Side-chain swaps in a nanobody against a Sulfurimonas CI repressor domain protein

The target was a bacteriophage CI repressor N-terminal domain-containing protein from Sulfurimonas, possibly one domain of it. The site spanned helices and loops, mixing hydrophobic and charged side chains. All structures and binding outcomes here were computational predictions, not measurements.

Target sequence: MKDFHGVIQTLKRHIAKDRKVLDKEVADLLGISQSKFATIKKRNSTPYESILIFCKKEKLCCCELFFD

Starting nanobody: EVQLVESGGGLVQPGGSLRLSCTASGMFSYILRDGWYRQAPGNQRELAATIRLFDRTTYADSVKGRFTISRDKNTVYLQMNSLKPEDTAVYYCHLEVRIGFGIDGDYWGQGTQVTVSS

Here is the predicted structure of the unmutated complex.
């Protein structure tokens, strides 16, 4: 199962394939403030609730984010 | 603002193929969802196909197996195969984007006519 760094990279790949995706774009997608995002990224602390809410909103199986 | 440029429509015989394209440009962070809607005369606009994050696609039952939606960068394509007269409609590109911090926008193309007739 991916850690938060892996989830971030997965989200970045699906936001754009041909450009650099900024952390703030991922934070915005997950509905997390930029400052909170920086903190949880540094701590590798996966925000499971925010990710589950995102998956529900997008009608996406959360397994798409956590597993290859 | 965001601009959509559609192309690829036209007249084709039954059983033929067309490829629609829609290119997005302007000020936005990223694309959340692309879609193609269609409207025949006297009918309501209906969804034909969508593509969302993670390349997740949805098709109307009437076009499944014949239409394929795909995206490359800021261009969305609709490959329409095995066209039937009932596919005759104006096809509209629809774009849902994140403009900036928590703000989303919805944009529609001008429409392109697809006519399937002998």
């Amino acid at each position: 199962m991916k850690d938060f760094h892996g989830v971030i990279q997965t989200l970045k790949r699906h936001i754009a394939k041909d450009r650099k995706v900024l952390d703030k774009e991922v934070a915005d997608l997950l509905g997390i403030s930029q400052s909170k995002f920086a903190t949880i990224k540094k701590r590798n602390s996966t925000p499971y609730e925010s990710i589950l809410i995102f998956c529900k909103k997008e009608k996406l199986c959360c397994c798409e984010l956590f597993f290859d | 603002e965001v601009q959509l440029v559609e192309s690829g429509g036209g007249l084709v015989q039954p059983g033929g193929s067309l490829r629609l394209s829609c290119t997005a440009s302007g000020m936005f962070s990223y694309i959340l969802r692309d879609g193609w809607y269609r409207q025949a005369p006297g009918n309501q606009r209906e969804l034909a196909a969508t593509i969302r994050l993670f390349d997740r696609t949805t098709y109307a039952d009437s076009v499944k197996g014949r239409f394929t939606i795909s995206r490359d960068k800021n261009t969305v394509y609709l490959q329409m195969n095995s066209l039937k007269p009932e596919d005759t409609a104006v096809y509209y590109c629809h774009l849902e984007v994140r403009i900036g911090f928590g703000i989303d926008g919805d944009y529609w193309g001008q429409g392109t006519q697809v006519t399937v007739s002998s």

Numbering ran sequentially along each chain, not by an antibody scheme. Every swap was made in the binder's baseline, the best design up to that point.

1. The first variant was S29→F/R98→L/G100→P. In CDR1, the S29 backbone had hydrogen-bonded to target R19; in CDR3, R98 had salt-bridged to target D28, which G100 only grazed. Together the swaps were predicted to disfavor binding. No reliable pose emerged, perhaps because leucine could not pair with the aspartate, though no swap was isolated.

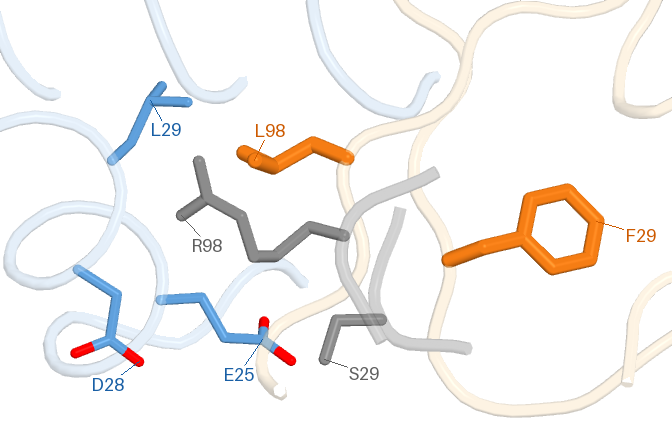
R98→L and S29→F near target E25, D28 and L29, with old side chains gray, new ones orange and target residues blue. Here and below, any dashes link polar atoms that lie close in one sampled model; the text goes by what most predictions agree on, which may be fewer bonds.

2. Y30→F removed the hydroxyl from a CDR1 ring that lay against target I15, E25 and L29 and hydrogen-bonded to the L29 backbone. Predicted binding improved, and this became the baseline. The ring kept its packing without that bond, while the backbone of binder F101 gained one to target D28. Packing apparently mattered more than the hydroxyl here.

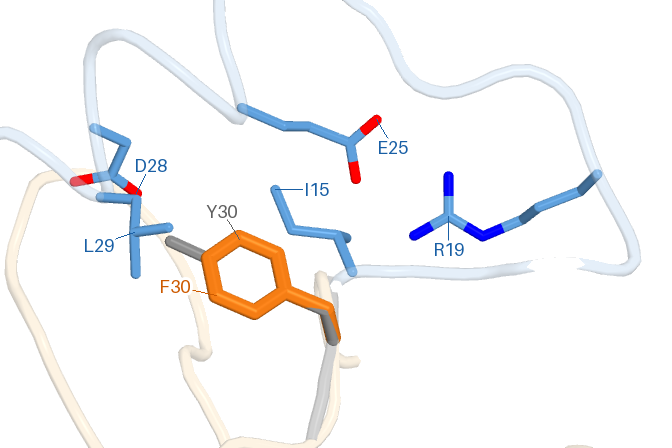
Y30→F with target I15, R19, E25, D28 and L29.

3. R56→G removed a CDR2 side chain that salt-bridged to target E58, hydrogen-bonded to the E58 and K59 backbone, and rested on L60. The variant showed a large loss in predicted affinity. Glycine made no lasting contact, and binder F54 left target T10 and L65 for target F54. The arginine probably anchored the loop in this pose.

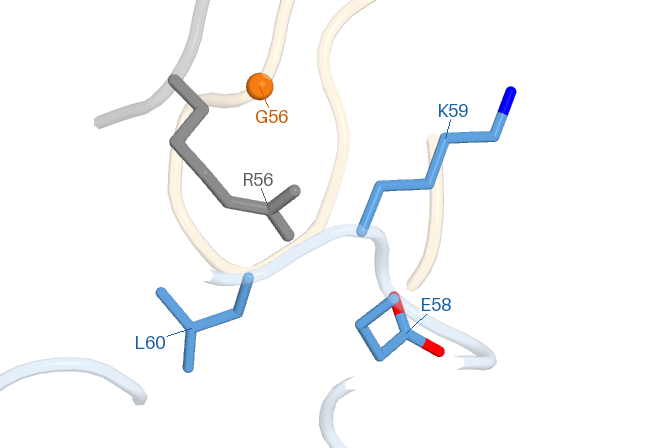
R56→G with target E58, K59 and L60.

4. R52→D reversed a CDR2 charge that had no persistent contact with the target. Modelled binding weakened sharply. The variant had no dependable pose, which the old contacts did not explain.

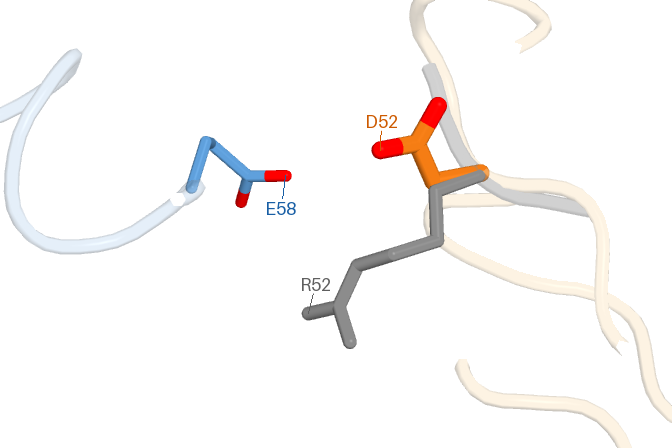
R52→D, overlaid on the earlier pose, near target E58.

5. D55→L replaced the CDR2 aspartate that salt-bridged to target K17. The swap was predicted to loosen binding. Leucine found no stable partner, and binder R56 also lost its bridge to target E58, suggesting that the charge pair had helped to seat the loop.

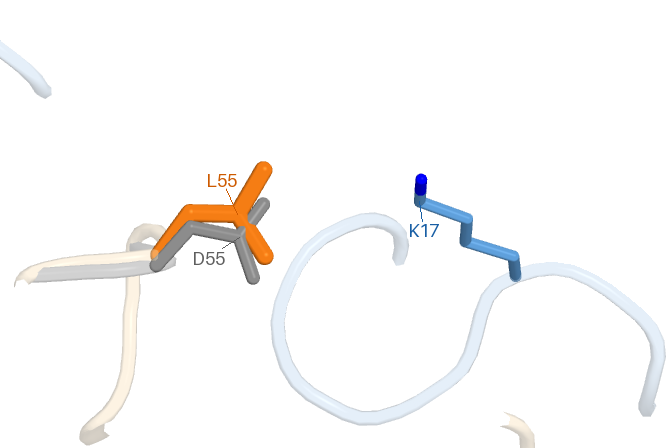
D55→L beside target K17.

6. F30→Y/R52→D/R56→G restored the tyrosine and combined the two arginine swaps. F30 had touched target I15, E25 and L29, R56 had held target E58, K59 and L60, and R52 had lacked a steady partner. The combination was predicted to favor binding strongly and became the baseline. The pose shifted: Y30 lay on target I15 and L29, D52 met target L60, and G56 made no lasting contact. Binder L32 now packed against target F54 and E58, and binder R33 hydrogen-bonded to the target E58 backbone. Both arginine swaps had done badly alone, so the gain probably arose from the combination, with R33 taking over part of R56's role.

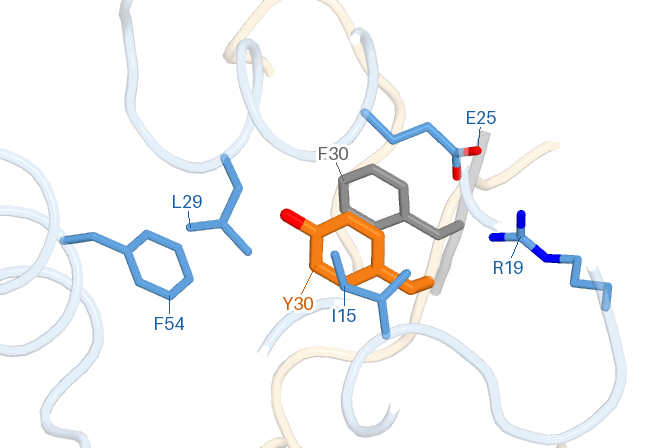
F30→Y with target I15, R19, E25, L29 and F54.

7. Y30→F/R33→E/D55→G altered the ring on target I15 and L29, the arginine bonded to the target E58 and K59 backbone, and an aspartate now only brushing target H14 and K17. Predicted binding was severely impaired, with no trustworthy pose. Glutamate could not donate arginine's hydrogen bonds and might have repelled target E58, but the swaps could not be separated.

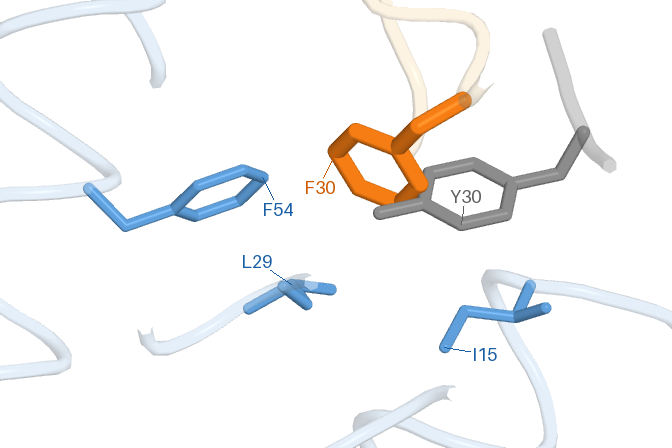
Y30→F, overlaid on the earlier pose, with target I15, L29 and F54.

8. Y30→M/L32→R/D52→I changed the residues resting, respectively, on target I15 and L29, on F54 and E58, and on L60. Computed affinity fell far below the baseline. No convincing pose remained; a charge against target F54 was one possible cause among several.

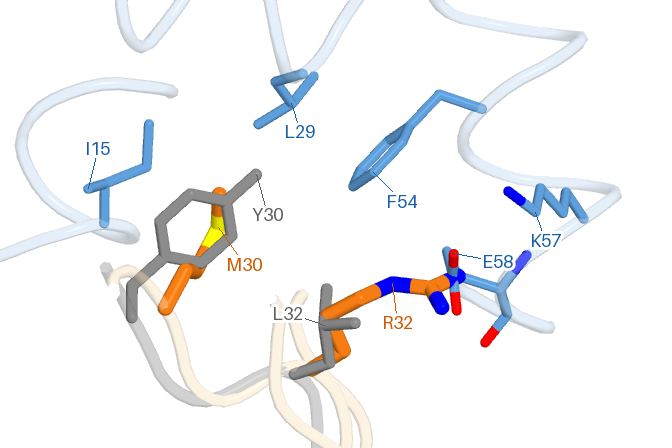
Y30→M and L32→R, overlaid on the earlier pose, with target I15, L29, F54, K57 and E58.

9. L53→F enlarged a CDR2 residue that packed against target H14, F54 and L60 and hydrogen-bonded through its backbone to H14. Modelled binding improved, and the swap was carried forward. The ring kept those contacts and also reached target I15 and L29, although binder S29 lost a hydrogen bond to target E25. It probably filled the hydrophobic patch more completely.

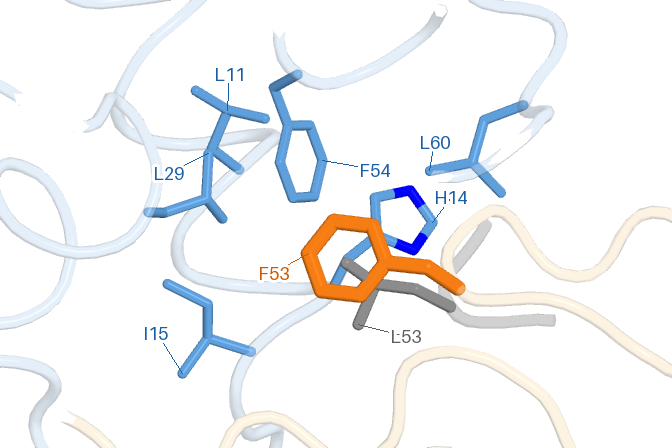
L53→F among target L11, H14, I15, L29, F54 and L60.

10. The next variant was S29→R/L32→N/G102→E. S29 had skimmed target R19, L32 had lain on target F54 and E58, and the CDR3 backbone at G102 had bonded to target D28. The swaps were predicted to loosen binding greatly, and no credible pose formed. Like charges near target R19 and D28, or lost leucine packing, could each have contributed.

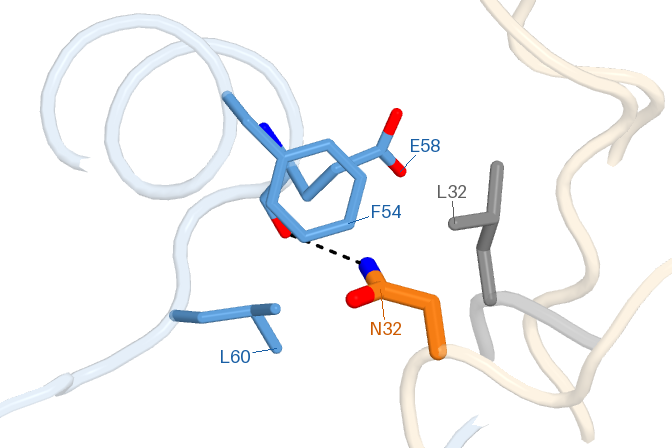
L32→N with target F54, E58 and L60.

11. F54→Q replaced the binder's CDR2 ring nestled among target L11, H14, C55, L60, C62 and L65. The swap was predicted to disfavor binding strongly. The model settled on no pose, probably because a flexible, polar amide was a poor substitute for a ring in this largely nonpolar pocket.

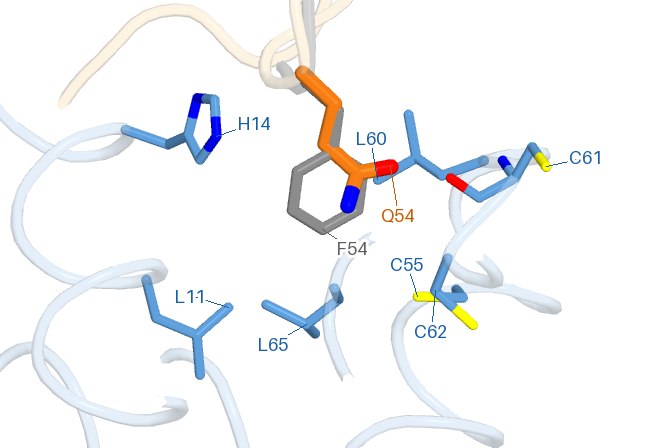
Binder F54→Q, overlaid on the earlier pose, among target L11, H14, C55, L60, C61, C62 and L65.

12. F53→I put a branched aliphatic side chain in place of the ring spanning target H14, I15, L29, F54 and L60. Predicted binding was impaired. Isoleucine kept the backbone bond to target H14 but missed target L29 and F54, and binder L32 slipped off target E58. As with leucine, hydrophobicity without the ring's reach seemed less effective.

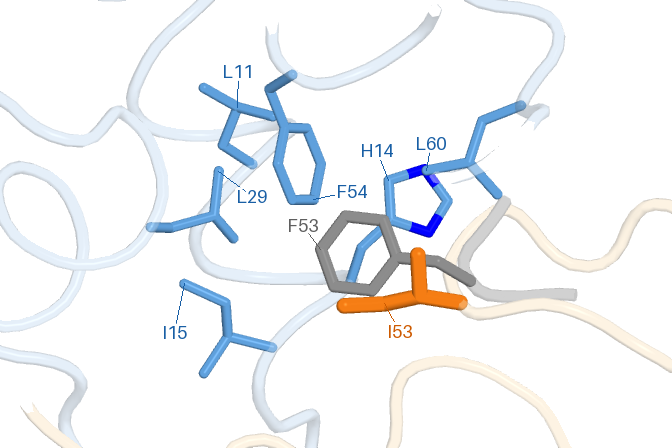
F53→I among target L11, H14, I15, L29, F54 and L60.

13. L32→N/R98→Y/D104→N changed the leucine on target F54 and E58 and neutralized two CDR3 charges. R98 had salt-bridged to target D28 and E58, and D104 to target K57. The variant showed a large loss in expected affinity and no reliable pose. The missing charge pairs were a plausible cause, confounded by the leucine swap.

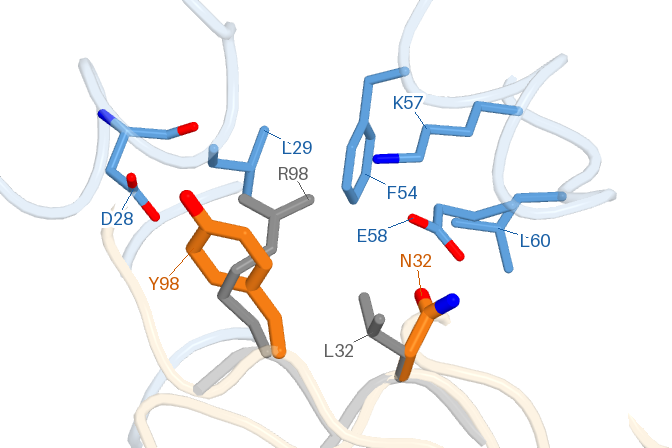
R98→Y and L32→N, overlaid on the earlier pose, with target D28, L29, F54, K57, E58 and L60.

14. Y30→D exchanged the ring on target I15 and L29 for a short acid. Modelled binding weakened drastically, leaving no dependable pose. A carboxylate probably suited those aliphatic residues poorly, whereas both aromatic rings had packed there.

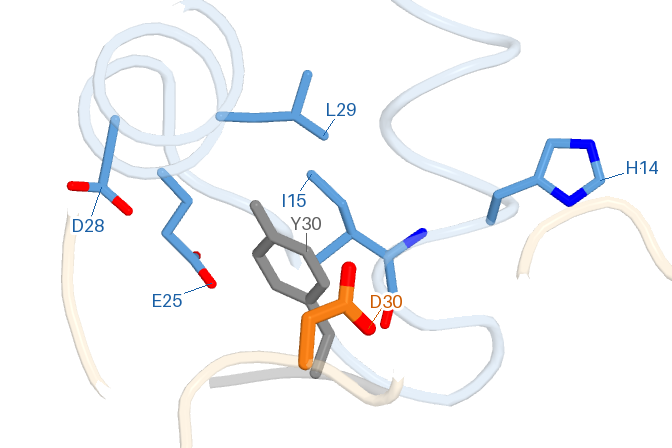
Y30→D, overlaid on the earlier pose, with target H14, I15, E25, D28 and L29.

15. R98→T shortened and neutralized the residue that bridged target D28 and E58 and hydrogen-bonded to the D28 backbone, close to the like-charged target K57. The swap was predicted to loosen binding markedly, with no trustworthy pose. This isolated change suggested that pairing with the acids outweighed any repulsion from the lysine.

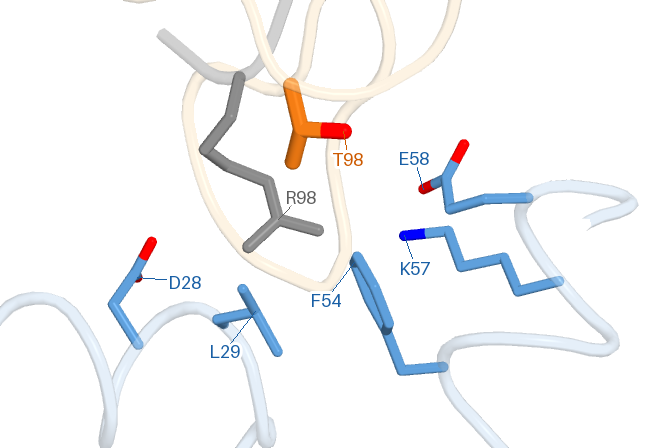
R98→T, overlaid on the earlier pose, with target D28, L29, F54, K57 and E58.

16. Y30→F/R33→Y/F53→E altered the two rings sharing target I15 and L29, along with the arginine bonded to the target E58 and K59 backbone. The combination was predicted to disfavor binding heavily. No convincing pose emerged, plausibly because glutamate faced a hydrophobic patch, although losing R33 might also have mattered.

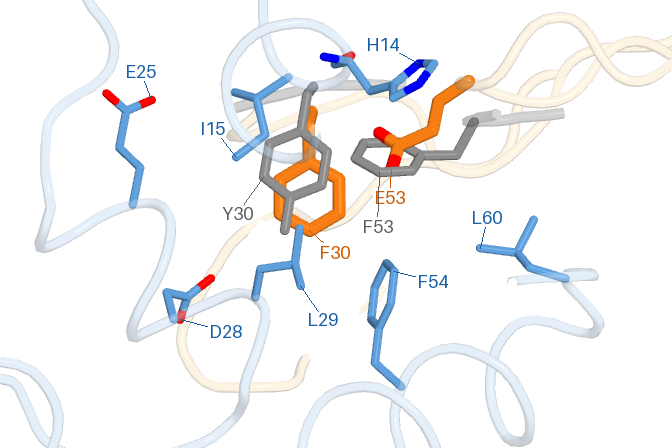
F53→E and Y30→F, overlaid on the earlier pose, with target H14, I15, E25, D28, L29, F54 and L60.

The best design overall was variant 9, which differed from the start by R52→D/L53→F/R56→G and was predicted to bind far better, with a confidently modelled interface.

Final nanobody: EVQLVESGGGLVQPGGSLRLSCTASGMFSYILRDGWYRQAPGNQRELAATIDFFDGTTYADSVKGRFTISRDKNTVYLQMNSLKPEDTAVYYCHLEVRIGFGIDGDYWGQGTQVTVSS

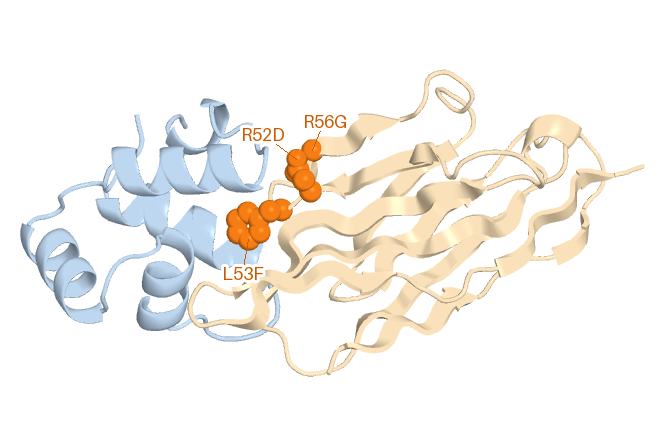
The final complex, with the target pale blue, the binder pale orange and side chains differing from the start as orange spheres.

The predictions favored an aromatic core: binder Y30 on target I15 and L29, binder F53 across the patch from target H14 to L60, and binder F54 in the pocket around target L11 and L65. At the charged edge they favored arginine at binder 98, paired with target D28 and E58. Binder L32 on target F54, R33 on the target E58 and K59 backbone, D104 beside target K57, and the 101–102 backbone on target D28 added support, though none was tested alone. D52 and G56 were favored only together, alongside Y30. The predictions argued against polar or acidic replacements for the core rings, smaller aliphatic residues at binder 53, and loss of the arginine at binder 98.